Scientist: The target is a DUF835 domain-containing protein, with this sequence: MDFELHPAVSLKAGTFNLLIAPESMLAGALKDHLELQRYKMLYVCGNYSRILTGLDRRFRNLEVRRAFTAFQLLTVLEEAGQTIVLVEHDPTLYEDLMEMADYVARALKDAAARSLVLLYSPASDPFLEEMARLADRAFFFSQPPQARRPGKSRRTTTGQSTLEAF

The starting design is an 82-residue minibinder: SISEAFYEFMEEMLELYREVREAEDEELERMFEELLREFREDARELRRRRRGRGDGSEEKEEFFEKWRERVREFLEEVKERQ

How does it sit on the target?

Colleague: All structures and outcomes here are computed predictions, not assay measurements. Binder helix 1 lays F6, Y7, M10, M13, L14 and Y17 across a largely hydrophobic patch around target F71, M100 and Y103. From helices 2 and 3, L36 meets target T69 and F71, while F39 and F64 meet target L97. Around them, binder R18, R21, R40, R44 and K60 pair with acidic target residues.

Scientist: What does R21E/K79R do, in helices 1 and 3?

Colleague: Predicted binding is essentially unchanged. Binder position 21 loses its salt bridge to target E79, and position 79 has no stable contact as lysine or arginine. The starting design remains the current lead.

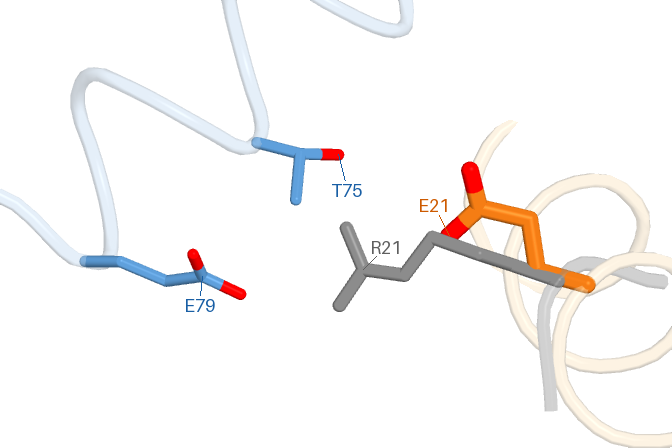
R21E beside target T75 and E79, with the old side chain gray, the new one orange and target residues blue. Throughout, dashed lines are the polar contacts of just the one model drawn; the description keeps to bonds found in a majority of the models.

Scientist: And Y17L/R21E, both in helix 1?

Colleague: The pair is predicted to be harmless, but brings no gain and is not kept. Leucine retains tyrosine's contact with target F71 but not Q72 or T75, and binder F9 joins in against F71. The salt bridges from binder R18 and R21 disappear, so gains and losses may cancel.

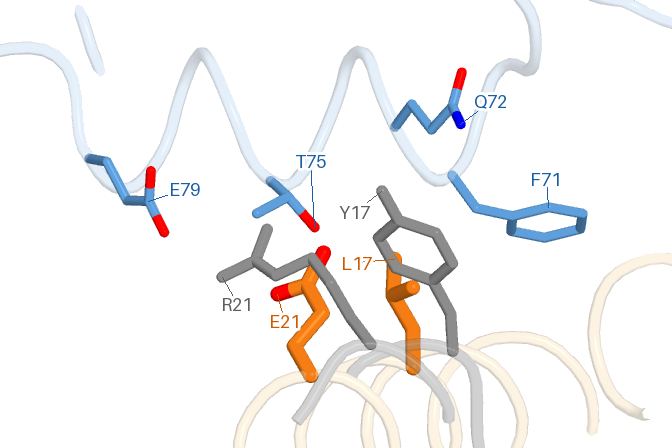
Y17L/R21E with target F71, Q72, T75 and E79.

Scientist: What about M13I/L14K, in the middle of that helix?

Colleague: Predicted binding is sharply reduced. Both original residues touch target F71, and L14 also reaches L74 and Y103, whereas the variant has no reliable placement. Burying a charged lysine there is a plausible cause, though the branched isoleucine may contribute.

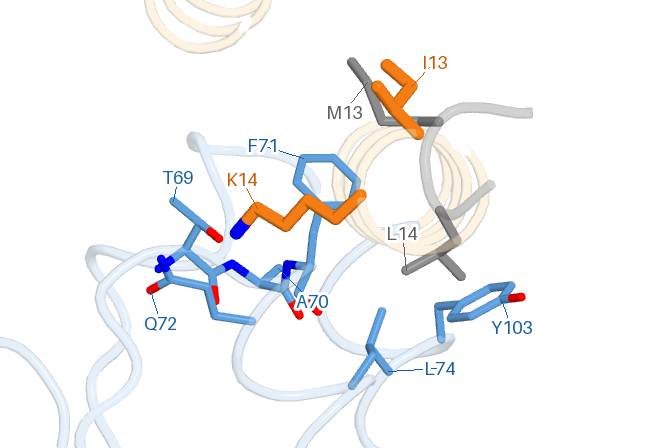
M13I/L14K laid onto the earlier pose, near target F71, L74 and Y103.

Scientist: How does L36V/A43G fare, in helix 2?

Colleague: Predicted affinity increases, and this becomes the current lead. The smaller valine keeps target F71 while letting go of T69. Position 43, previously out of contact, now grazes target D96, and binder F9 reaches F71. Smaller side chains may let the helices settle better, but neither mutation can be credited alone.

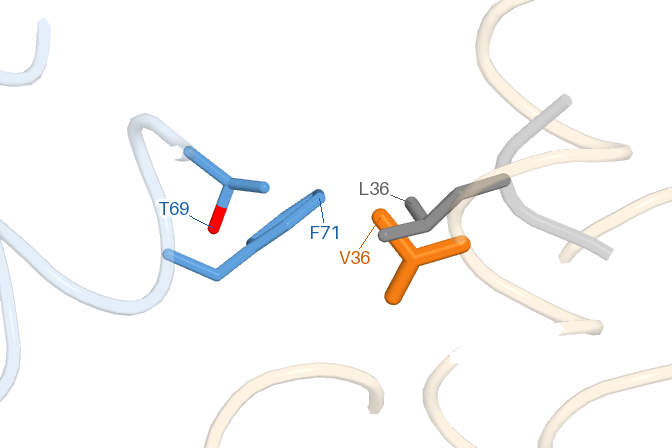
L36V with target T69 and F71.

Scientist: Building on that, what happens with Y7A/F39I?

Colleague: It underperforms badly in silico. In the current lead, binder Y7 lies against target Y103 and hydrogen-bonds to D102 and R106, while binder F39 spans target F71 and L97. No dependable binding arrangement remains, probably because removing both rings takes away too much packing surface.

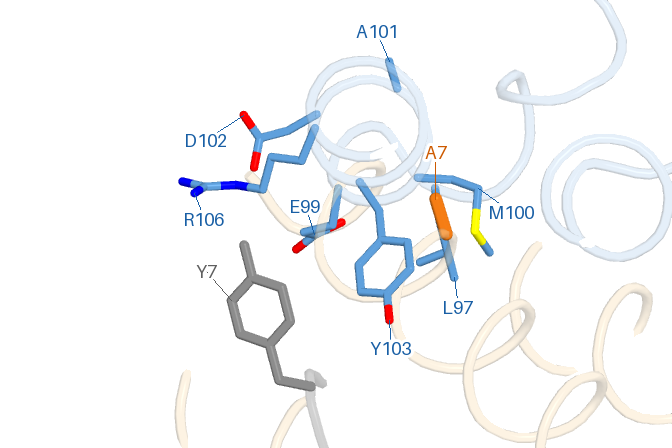
Y7A laid onto the earlier pose, near target D102, Y103 and R106.

Scientist: And R21E/F39L?

Colleague: This step is expected to hurt greatly. Binder position 21 loses its bridge to target E79, L39 holds neither F71 nor L97, and binder V36 also loses F71. Leucine is hydrophobic but may lack the ring's reach, although its effect is mixed with that of the charge reversal.

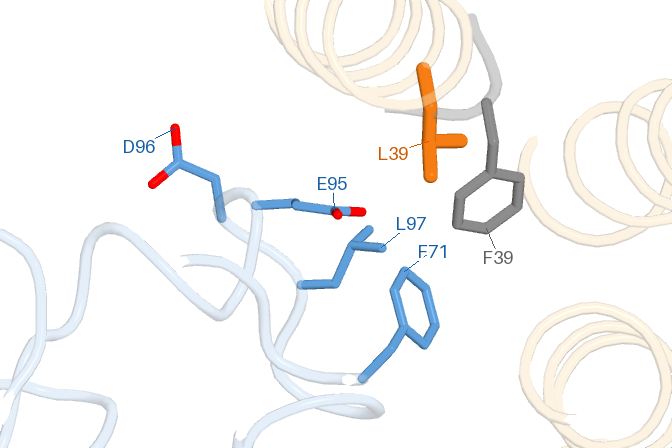
F39L with target F71, E95, D96 and L97.

Scientist: What does R21E do alone?

Colleague: Predicted affinity decreases. Binder R21 pairs with target E79, despite lying near the positive target R65. Glutamate puts a negative charge beside E79, apparently trading attraction for repulsion. The drop is smaller than with R21E/F39L, which suggests F39L does damage of its own.

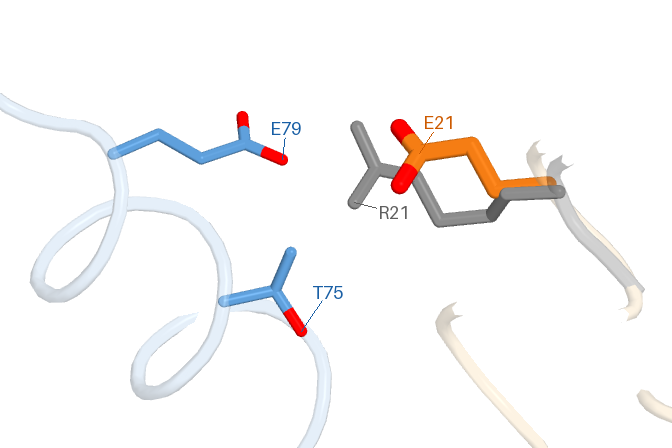
R21E with target T75 and E79.

Scientist: How about R21W at the same position?

Colleague: It is predicted to be harmful. Tryptophan finds no lasting contact to replace the salt bridge, and binder Y17 comes away from target F71. Bulk seems a poor substitute for a complementary charge here.

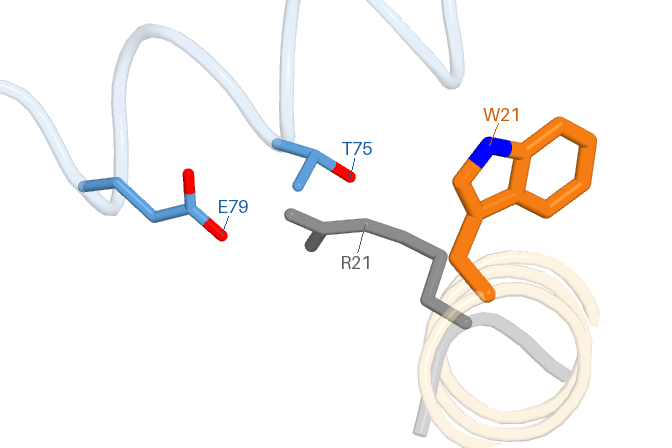
R21W with target T75 and E79.

Scientist: What comes of K60H, in helix 3?

Colleague: Predicted binding stays about level, so the current lead keeps its lysine. Histidine gives up the salt bridge to target E99, and binder F64 leaves target L97, while binder R44 gains a bridge to target E95. Either these helix 3 contacts matter little or the new pairing compensates.

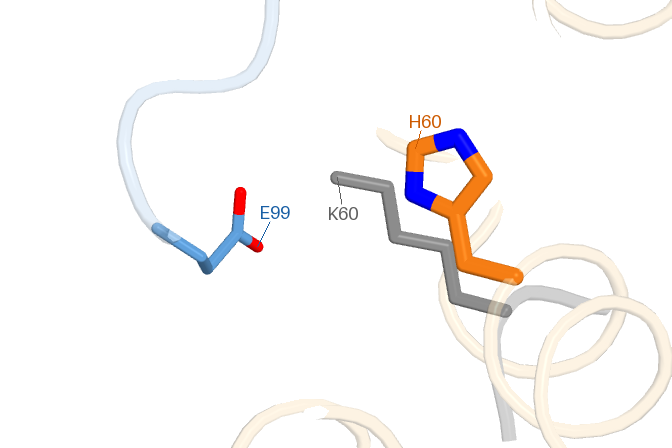
K60H with target E99.

Scientist: And L14S, back in helix 1?

Colleague: Predicted affinity decreases steeply. Leucine nestles among target F71, L74 and Y103, whereas serine only brushes the first two. Binder F64 also loses target L97. This single mutation suggests that a small polar side chain cannot cover that hydrophobic surface.

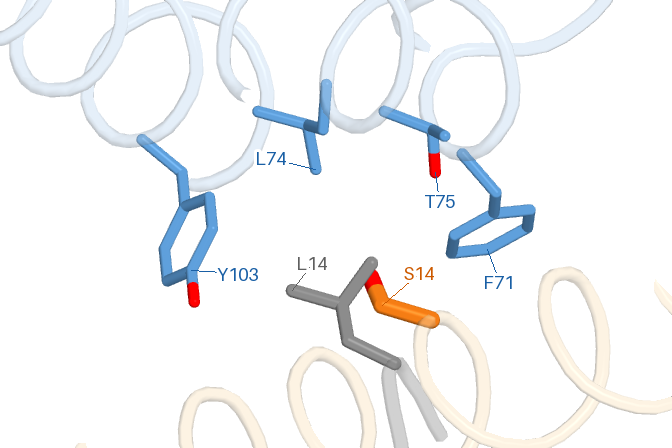
L14S with target F71, L74, T75 and Y103.

Scientist: What about R21M/R40E, across helices 1 and 2?

Colleague: That combination underperforms in silico. Methionine loses the bridge to target E79. Binder R40 pairs with target D96 and hydrogen-bonds to the T92 backbone, but E40 turns to target T69 instead. The binder shifts, gaining contacts with target E99 and Y103, while its Y7 loses target R106 and its F9 and M10 lose F71. Removing two positive charges that face acidic residues may drive the shift.

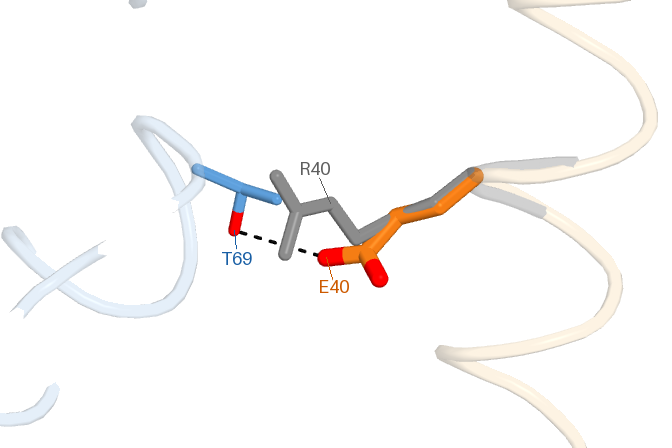
R40E near target T69, with the old binder laid onto the new pose.

Scientist: What does Y17L do by itself?

Colleague: Predicted binding is improved, so Y17L joins L36V/A43G in the current lead. Tyrosine touches target F71, Q72 and T75, and leucine only F71. Binder F6 gains target L97, while the links from binder Y7, L14 and R18 to target D102, L74 and E78, respectively, lapse. A compact side chain may fit better beside F71, but the contacts alone don't explain the gain.

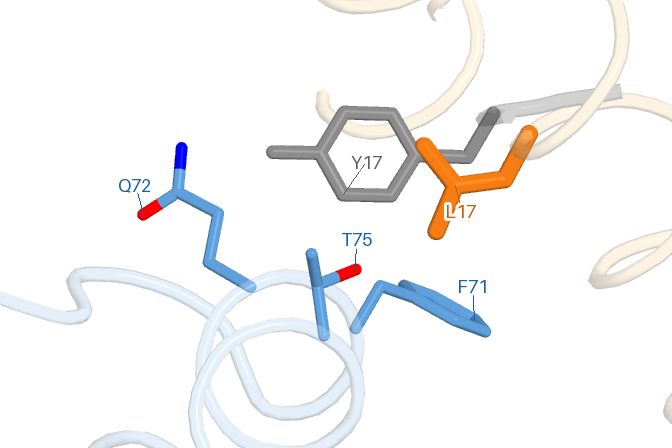
Y17L with target F71, Q72 and T75.

Scientist: And R21E on this background?

Colleague: It is expected to hurt, so arginine stays. Here R21 rests on target T75 and pairs with E79, and glutamate does neither. Binder L14 regains target L74, but F6 loses target L97. The salt bridge seems useful in context: on the starting design, paired with K79R or Y17L, R21E shows no net cost, perhaps masked by its partner or by the background.

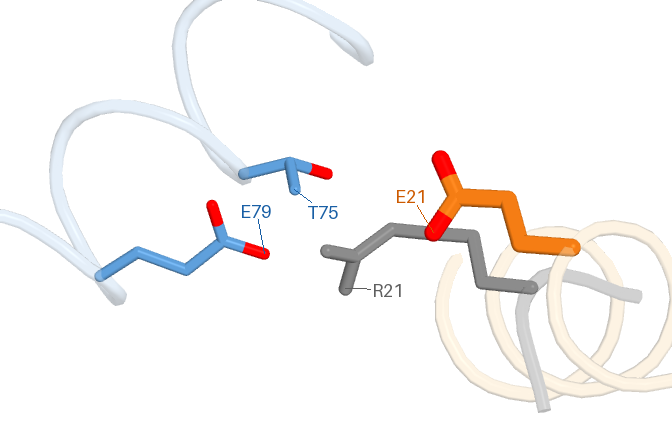
R21E beside target T75 and E79.

Scientist: How does F6Y/L14V turn out, in helix 1?

Colleague: Predicted binding is greatly reduced. In the current lead, binder F6 sits among target L97, E99, M100 and Y103, and L14 touches Y103. The variant cannot be placed with confidence. The added hydroxyl may be hard to accommodate, or valine may be too short, and this step cannot separate the two.

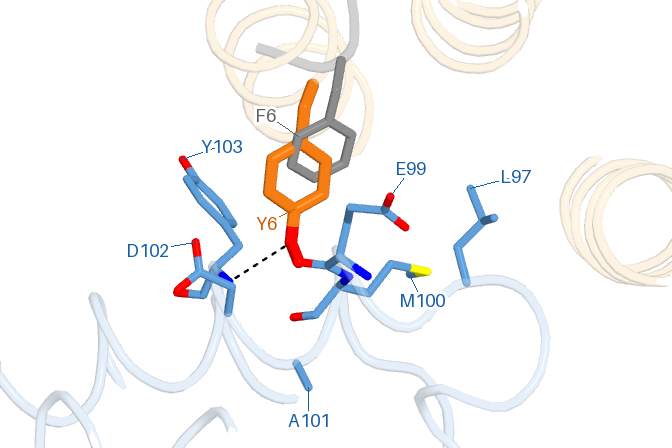
F6Y with target L97, E99, M100 and Y103.

Scientist: And M10F/R44E?

Colleague: The pair is predicted to be very harmful. Binder M10 fits among target F71, M100 and Y103, and R44 rests against target D96. After the mutations, no trustworthy complex emerges. A rigid ring might crowd the space that flexible methionine fills, and glutamate might repel D96.

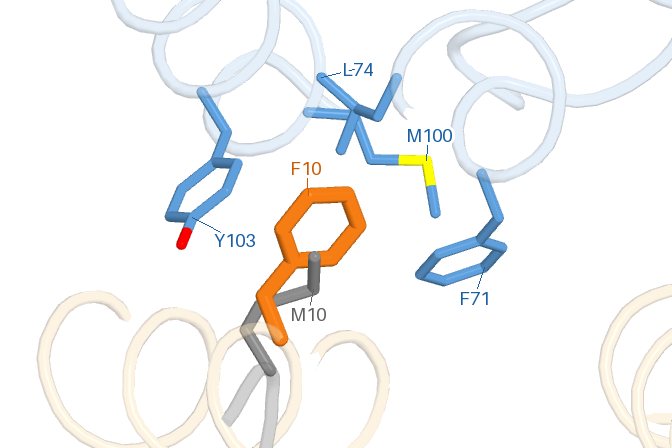
M10F with target F71, L74, M100 and Y103.

Scientist: Which design comes out best overall?

Colleague: The one carrying Y17L/L36V/A43G, which far outperforms the start in silico and has a confidently modelled interface. Its sequence is: SISEAFYEFMEEMLELLREVREAEDEELERMFEELVREFREDGRELRRRRRGRGDGSEEKEEFFEKWRERVREFLEEVKERQ

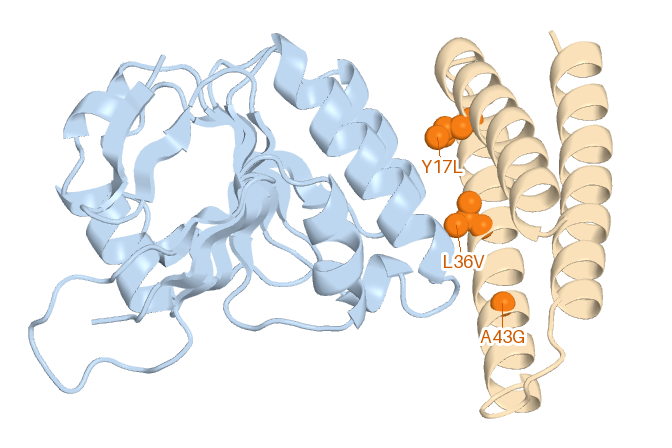
The final complex, with the target pale blue, the binder pale orange and the changes Y17L/L36V/A43G as orange spheres.

Scientist: So what does this target want from a binder?

Colleague: The predictions favor hydrophobic cover over target F71, L97, M100 and Y103. The binder supplies aromatic rings at F6, Y7 and F39, flexible methionines at 10 and 13, and leucine at 14, with Y7 also hydrogen-bonding to target R106. The evidence is clearest for L14 and F39, since the others change only in pairs. Beside target F71, compact side chains are favored: leucine at 17, and valine at 36 when accompanied by glycine at 43.

Around that patch, the predictions favor positive side chains facing the target's acids, especially binder R21 toward E79 and, less certainly, R40 and R44 toward D96. Binder K60 appears replaceable. They argue against a small polar or charged residue at 14, trimming the central aromatic rings, and placing glutamate opposite the target's acidic rim.